# Minibinder variants against the Korravirus head-to-tail stopper

Target, the head-to-tail stopper from Korravirus: MFKVIGENSLTGNKWDCEVDIATREEANRIRKGYKSLESDHKITYYVVEEVQTKTRHSLTAAEVLPDDEILTDGGWLIVGGVFTPREGEVSLFTSQGLVTVHSNATVNVRRAD

Starting binder: PIEALFAVIRANMPGPLAEGLIRFIRPFFDEIDAALGRFARRGVMTEEWLKNVAEQLLQNYREDKANQ

Backbone model:
Amino acid sequence: MFKVIGENSLTGNKWDCEVDIATREEANRIRKGYKSLESDHKITYYVVEEVQTKTRHSLTAAEVLPDDEILTDGGWLIVGGVFTPREGEVSLFTSQGLVTVHSNATVNVRRAD
Amino acid sequence: PIEALFAVIRANMPGPLAEGLIRFIRPFFDEIDAALGRFARRGVMTEEWLKNVAEQLLQNYREDKANQ
Repeated sequence: MFKVIGENSLTGNKWDCEVDIATREEANRIRKGYKSLESDHKITYYVVEEVQTKTRHSLTAAEVLPDDEILTDGGWLIVGGVFTPREGEVSLFTSQGLVTVHSNATVNVRRAD
Repeated sequence: PIEALFAVIRANMPGPLAEGLIRFIRPFFDEIDAALGRFARRGVMTEEWLKNVAEQLLQNYREDKANQ
């Protein structure tokens, strides 16, 4: 996600112009709009990427959701999807492949707040 | 994106086995397709990654048959 920030270079004051913008391209179009209407040479506008903070949880494998990260021996892997191939098991699509684990297995998860 | 997975499955195992596997995963097509789309957009969905997924799905299928 992206946002457009306005800043007064003289005072150092900053404010959010637009937030929750899906792409850098769209954010840059919005920034240019604000710049085009601004007559005060001390005011600048710029785009920042919002790094989404993630909270760690200890969950069962059955509770993992798409876009969660799971801790494996190879580090934190992004989960792209989940499904249950048979009762008692869950399959997790990860950035390194498909992993099938017991539904009740405890997994360390990072999830966006 | 799921069609790329089907192509890899069909290319890497005998026809009857490939069609059995595709039938086994049919209830999960929407979930699988969504996951593949996510990883395709991230550039993760390589041929090697798809082969790994196909192999793991085959393992799931074989384990399911063994418990019947």

Every structure and every change in binding described here was computed, not measured.

## Candidate 1: Glu31 to His and Gln56 to Arg

With Glu31 to His and Gln56 to Arg installed, the binder was predicted to be inferior to the starting design. In helix 2, His31 rested against target Phe83, which Glu31 had only grazed. In helix 3, Arg56 kept the glutamine's contact with target Leu98. Elsewhere, binder Ile32 lost its packing with target Phe83, and binder Asn60 with target Pro85. These losses may have outweighed the gain, but neither mutation was tested alone. The starting design remained the current lead.

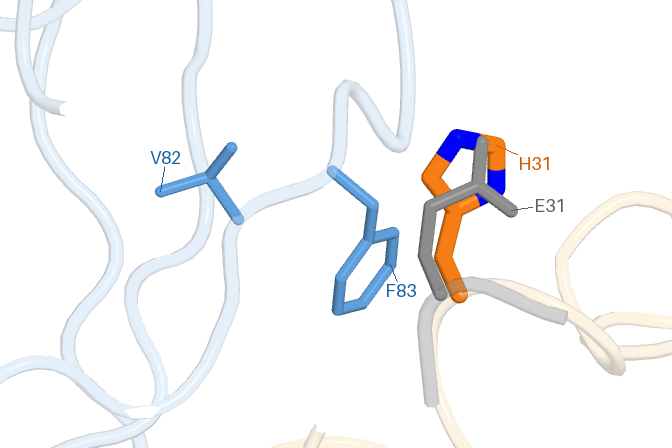
Glu31 to His near target Val82 and Phe83, with the old side chain gray, the new one orange and target residues blue. These views use one predicted model apiece and draw its polar contacts as dashes; the description keeps to bonds found in a majority of the models.

## Candidate 2: Leu57 to Glu

Our calculations indicated that Leu57 to Glu strongly disfavored complex formation. From helix 3, Leu57 had nestled against target Phe83 and Leu98, whereas the variant could not be placed reliably on the target. A carboxylate probably paid heavily for giving up water beside those nonpolar side chains.

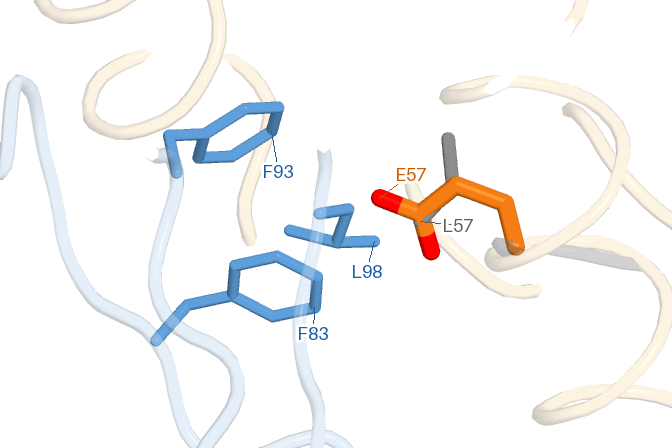
Leu57 to Glu beside target Phe83, Phe93 and Leu98.

## Candidate 3: Ile32 to Met

Checked Ile32 to Met in silico; it looked like a downgrade. Both side chains reached from helix 2 to target Phe83 and Phe93, but in the variant, binder Trp49 no longer leaned on target Phe93. The longer, unbranched methionine may have unsettled the packing around that shared ring.

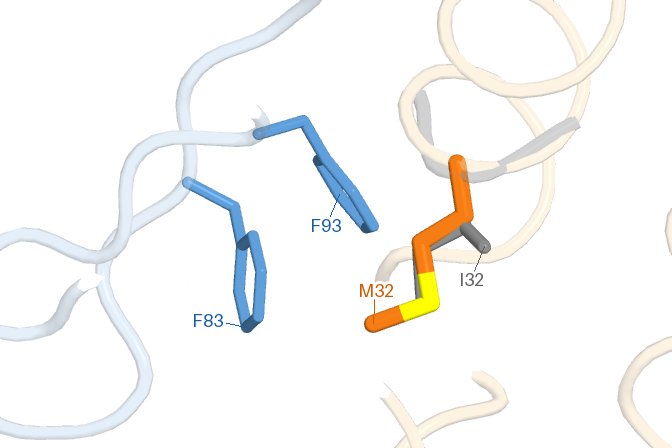
Ile32 to Met with target Phe83 and Phe93.

## Candidate 4: Phe39 to Trp

The Phe39 to Trp variant behaved as a severely compromised binder in the model. Phe39, in helix 2, had fitted against target Gly80, Phe93, Thr94 and Ser95. Tryptophan yielded no dependable binding geometry, suggesting that its double ring was too bulky for this site.

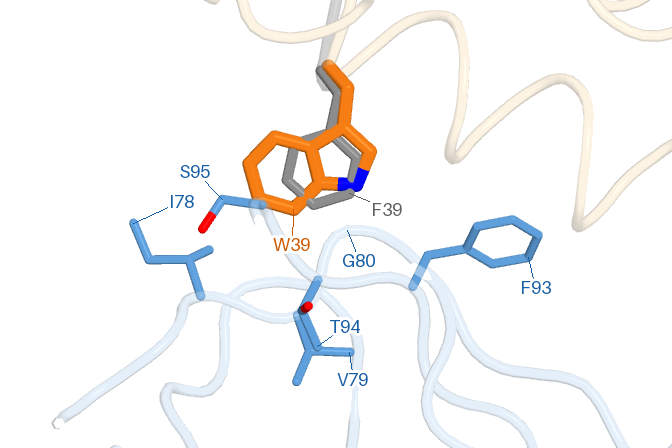
Phe39 to Trp among target Ile78, Val79, Gly80, Phe93, Thr94 and Ser95.

## Candidate 5: Phe39 to Trp and Asp64 to Glu

For predicted binding, Phe39 to Trp with Asp64 to Glu was highly detrimental. Asp64, in helix 3, had only brushed target Arg86. A longer acid might reach that positive charge, but the modelled complex was too uncertain to tell. Tryptophan alone had already caused a large setback, and Glu64 did not rescue it.

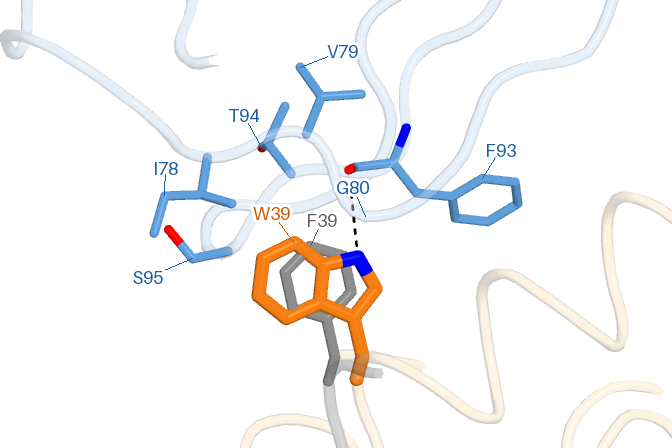
Phe39 to Trp in the double mutant, near target Gly80, Phe93, Thr94 and Ser95.

## Candidate 6: Phe28 to Ile

With Phe28 to Ile installed, the binder was expected to be weaker than the current lead. The phenyl ring in helix 2 had spanned target Phe83, Thr84 and Pro85; isoleucine reached only Phe83, apparently being too short to cover the loop. Binder Ile32 also came away from target Phe83, and binder Arg38 lost its salt bridge to target Asp67.

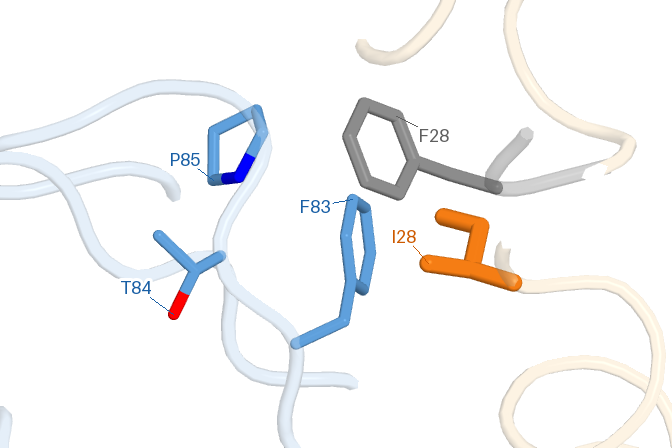
Phe28 to Ile beside target Phe83, Thr84 and Pro85.

## Candidate 7: Leu57 to Val

Our calculations indicated that Leu57 to Val disfavored complex formation. Leucine had touched both Phe83 and Leu98 of the target, while valine gave no trustworthy placement from which to read contacts. The penalty was milder than with glutamate, suggesting that staying nonpolar helped but that leucine's reach mattered too.

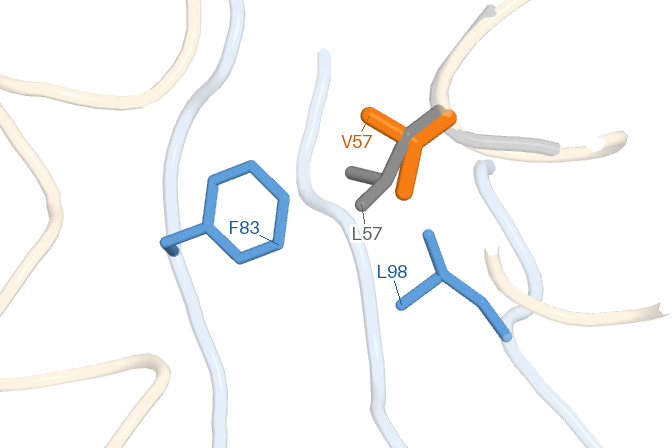
Leu57 to Val with target Phe83 and Leu98.

## Candidate 8: Phe28 to Leu

Checked Phe28 to Leu in silico; it came out as a step down. Like isoleucine, leucine held on to target Phe83 but gave up Thr84 and Pro85, and binder Ile32 again lost target Phe83. Two aliphatic shapes falling short in a similar way pointed to a need for a broad aromatic face.

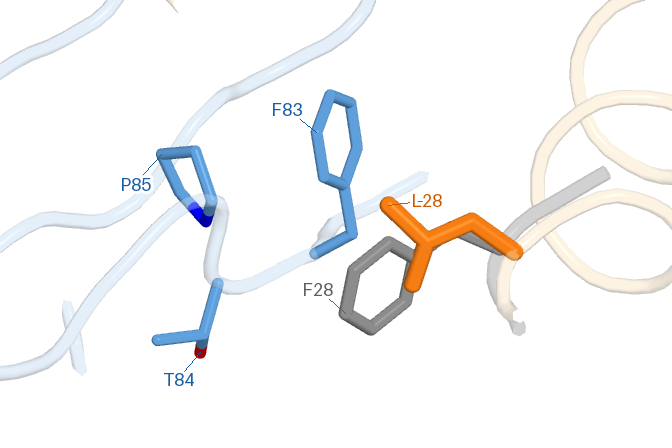
Phe28 to Leu beside target Phe83, Thr84 and Pro85.

## Candidate 9: Arg42 to Ile and Val53 to Phe

The variant combining Arg42 to Ile and Val53 to Phe behaved as a compromised binder in the prediction. Arg42, late in helix 2, had skimmed target Ile78, and Val53, in helix 3, had sat against target Phe93. No convincing bound arrangement emerged. A ring replacing the small valine may have crowded the interface, although losing the arginine could also have contributed.

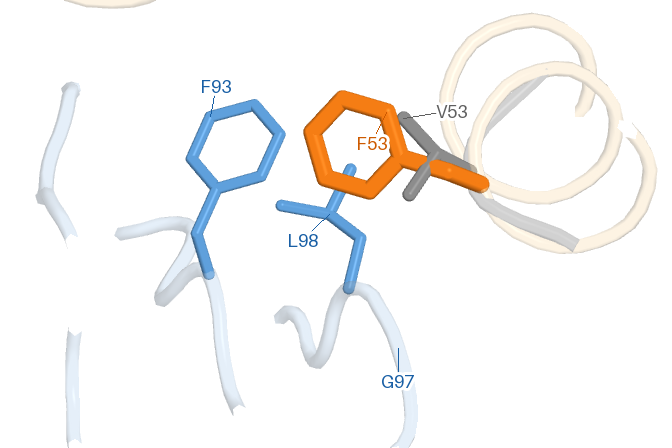
Val53 to Phe near target Phe93, Gly97 and Leu98.

## Candidate 10: Asp64 to Tyr and Asn67 to Ser

For computed binding, Asp64 to Tyr with Asn67 to Ser was beneficial. Both original residues, near the end of helix 3, had made only glancing contact with target Arg86. Tyr64 now packed against it, while Ser67 stayed marginal. An aromatic ring can lie favorably along an arginine, which offered a plausible explanation, but the mutations were not separated. Both were carried forward in the current lead.

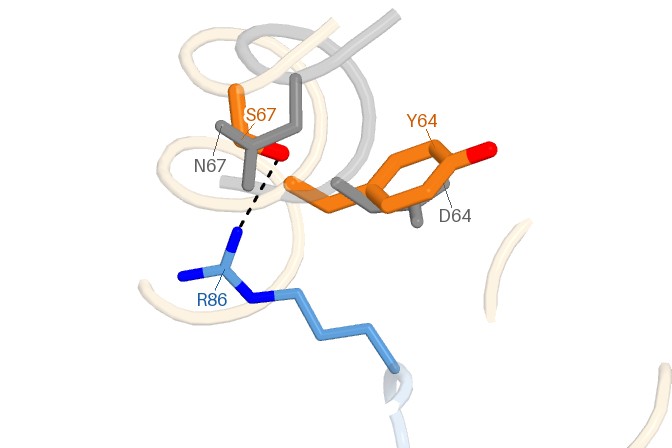
Asp64 to Tyr and Asn67 to Ser with target Arg86.

## Candidate 11: Asn60 to His and Glu63 to Arg

With Asn60 to His and Glu63 to Arg installed, the binder was predicted to be far inferior to the current lead. In helix 3, His60 kept the asparagine's hydrogen bonds to target Ser91 and Thr100 and added packing with target Pro85 and Thr100. Arg63 turned a like-charge pairing with target Glu89 into a salt bridge, but approached the positive target Arg86. Binder Ile32 lost target Phe83. These mixed changes did not explain so large a drop.

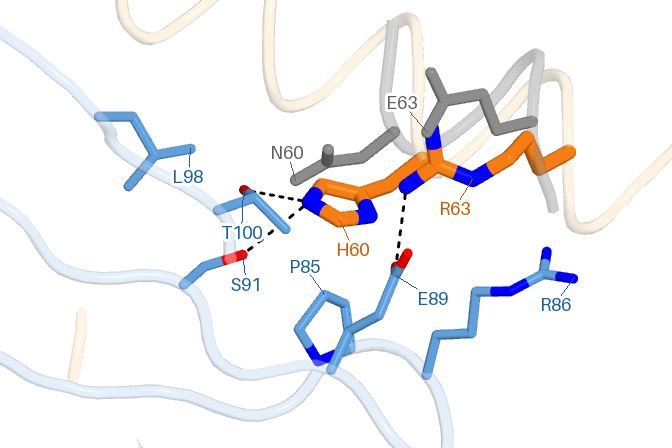
Asn60 to His and Glu63 to Arg among target Pro85, Arg86, Glu89, Ser91, Leu98 and Thr100.

## Candidate 12: Asn52 to Arg

Our calculations indicated that Asn52 to Arg was neutral toward complex formation. In the current lead, Asn52 of helix 3 had no consistent target partner; arginine hydrogen-bonded to the backbone of target Gln96. Binder Val53 gained contact with target Gly97 and binder Gln56 bonded to the backbone of target Leu98, while binder Ile32 lost target Phe83. The changes may have cancelled, and the mutation was not kept.

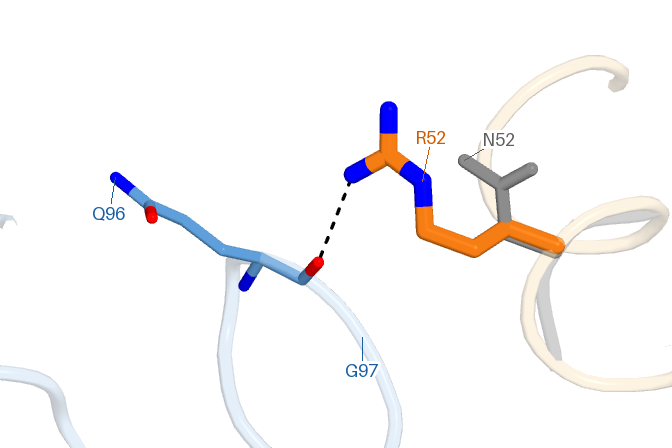
Asn52 to Arg near target Gln96 and Gly97.

## Candidate 13: Ser67 to Gln

Checked Ser67 to Gln in silico; it looked like a wash. The longer glutamine formed a hydrogen bond to target Arg86, which serine had scarcely reached, but binder Ile32 lost target Phe83. A bond at the helix tip may be worth little where water competes for it. Ser67 stayed.

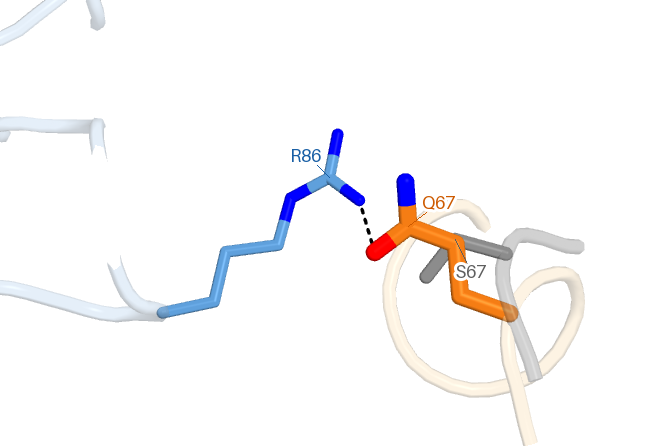
Ser67 to Gln with target Arg86.

## Candidate 14: Asn60 to His

The Asn60 to His variant behaved as a badly compromised binder in the model. Asparagine had hydrogen-bonded to target Ser91 and Thr100, whereas histidine left the binder's position unresolved. Histidine alone was thus enough for a large loss like that of candidate 11, perhaps because this polar site accommodated a compact amide more readily than a ring.

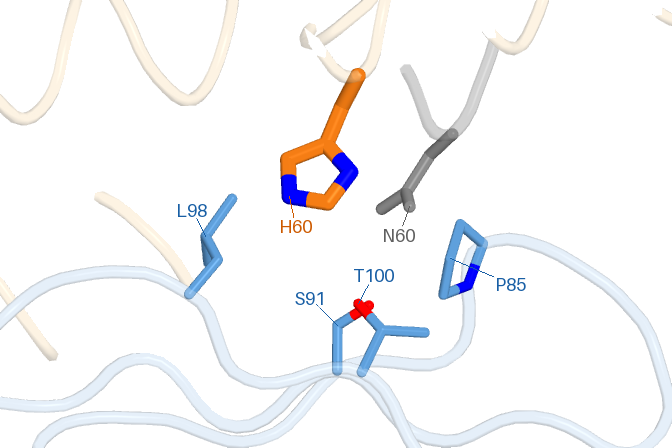
Asn60 to His among target Pro85, Ser91, Leu98 and Thr100.

## Candidate 15: Pro27 to Arg

For predicted binding, Pro27 to Arg was beneficial. Neither residue made lasting contact with the target, although binder Gln56 gained a hydrogen bond to the backbone of target Leu98. The benefit was presumably indirect: proline lacks a backbone amide hydrogen, so replacing it may have steadied helix 2 beside binder Phe28. Arg27 joined the current lead.

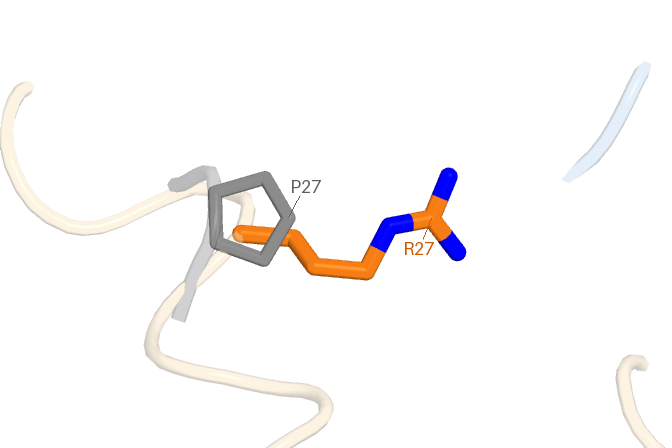
Pro27 to Arg, with no target residue close enough to draw.

## Candidate 16: Phe39 to Met

With Phe39 to Met installed, the binder was predicted to be far superior. Methionine retained target Gly80, Thr94 and Ser95 but released Phe93, which binder Leu36 now engaged. Binder Ala35 shifted from target Gly80 to Gly81. Binder Phe24 lost contact with target Pro85, and binder Arg38 lost its salt bridge to target Asp67.

Taken with the tryptophan result, this suggested that a slimmer, flexible side chain let helix 2 settle better against the target's strands. Met39 was carried into the current lead.

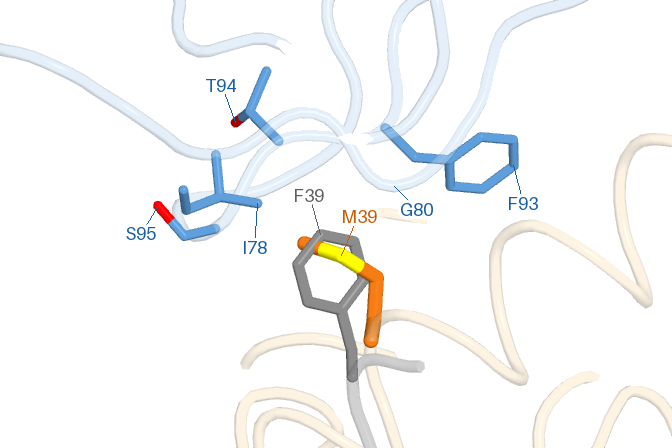
Phe39 to Met among target Ile78, Gly80, Phe93, Thr94 and Ser95.

## Candidate 17: Phe28 to Trp

Our calculations indicated that Phe28 to Trp left complex formation about unchanged. Tryptophan covered target Phe83, Thr84 and Pro85 as phenylalanine had, consistent with an aromatic preference. Its extra hydrogen bond to the backbone of target Thr84 brought no evident advantage, and Phe28 was retained.

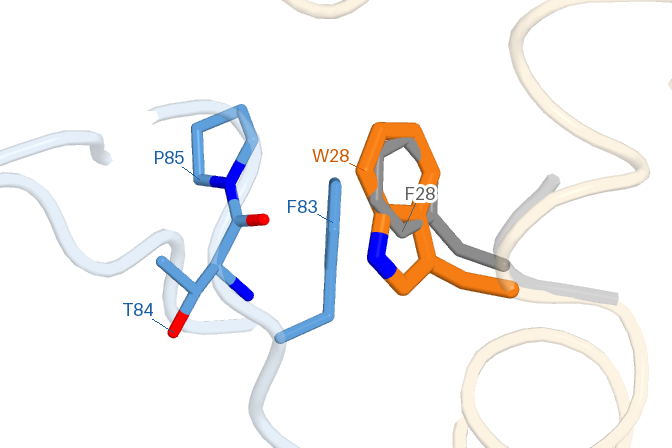
Phe28 to Trp beside target Phe83, Thr84 and Pro85.

## The final design and what the predictions favored

Candidate 16 was the best overall, with predicted binding far better than the starting design's. It carried Pro27 to Arg, Phe39 to Met, Asp64 to Tyr and Asn67 to Ser.

Final binder: PIEALFAVIRANMPGPLAEGLIRFIRRFFDEIDAALGRMARRGVMTEEWLKNVAEQLLQNYREYKASQ

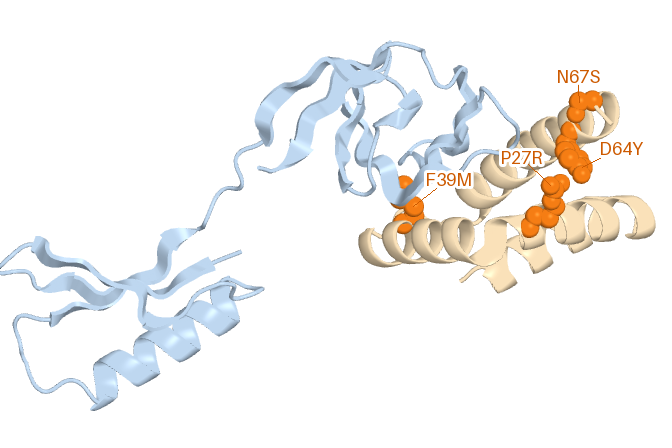
The final complex, with the target pale blue, the binder pale orange and side chains that differ from the start as orange spheres.

The predictions favored a fitted nonpolar surface over target Phe83, Phe93 and Leu98, supplied chiefly by binder Phe28, Ile32, Ala35, Leu36, Trp49, Val53 and Leu57. They preferred an aromatic ring at binder position 28, isoleucine over methionine at 32, flexible methionine over either ring at 39, and leucine at 57.

Around that core, the final model had binder Asn60 hydrogen-bonded to target Ser91 and Thr100, binder Arg42 paired with target Asp67, and binder Arg38, Trp49 and Asn52 bonded to the target's backbone. Arginine was favored over proline at binder position 27. Tyr64 and Ser67 were favored as a pair, although neither was a steady contact in the final model.

The substitutions most strongly disfavored were tryptophan at 39, glutamate at 57 and histidine at 60, followed by changes such as aliphatic residues at 28 and valine at 57. Extra hydrogen bonds from positions 28, 52 and 67 were not enough to improve predicted binding.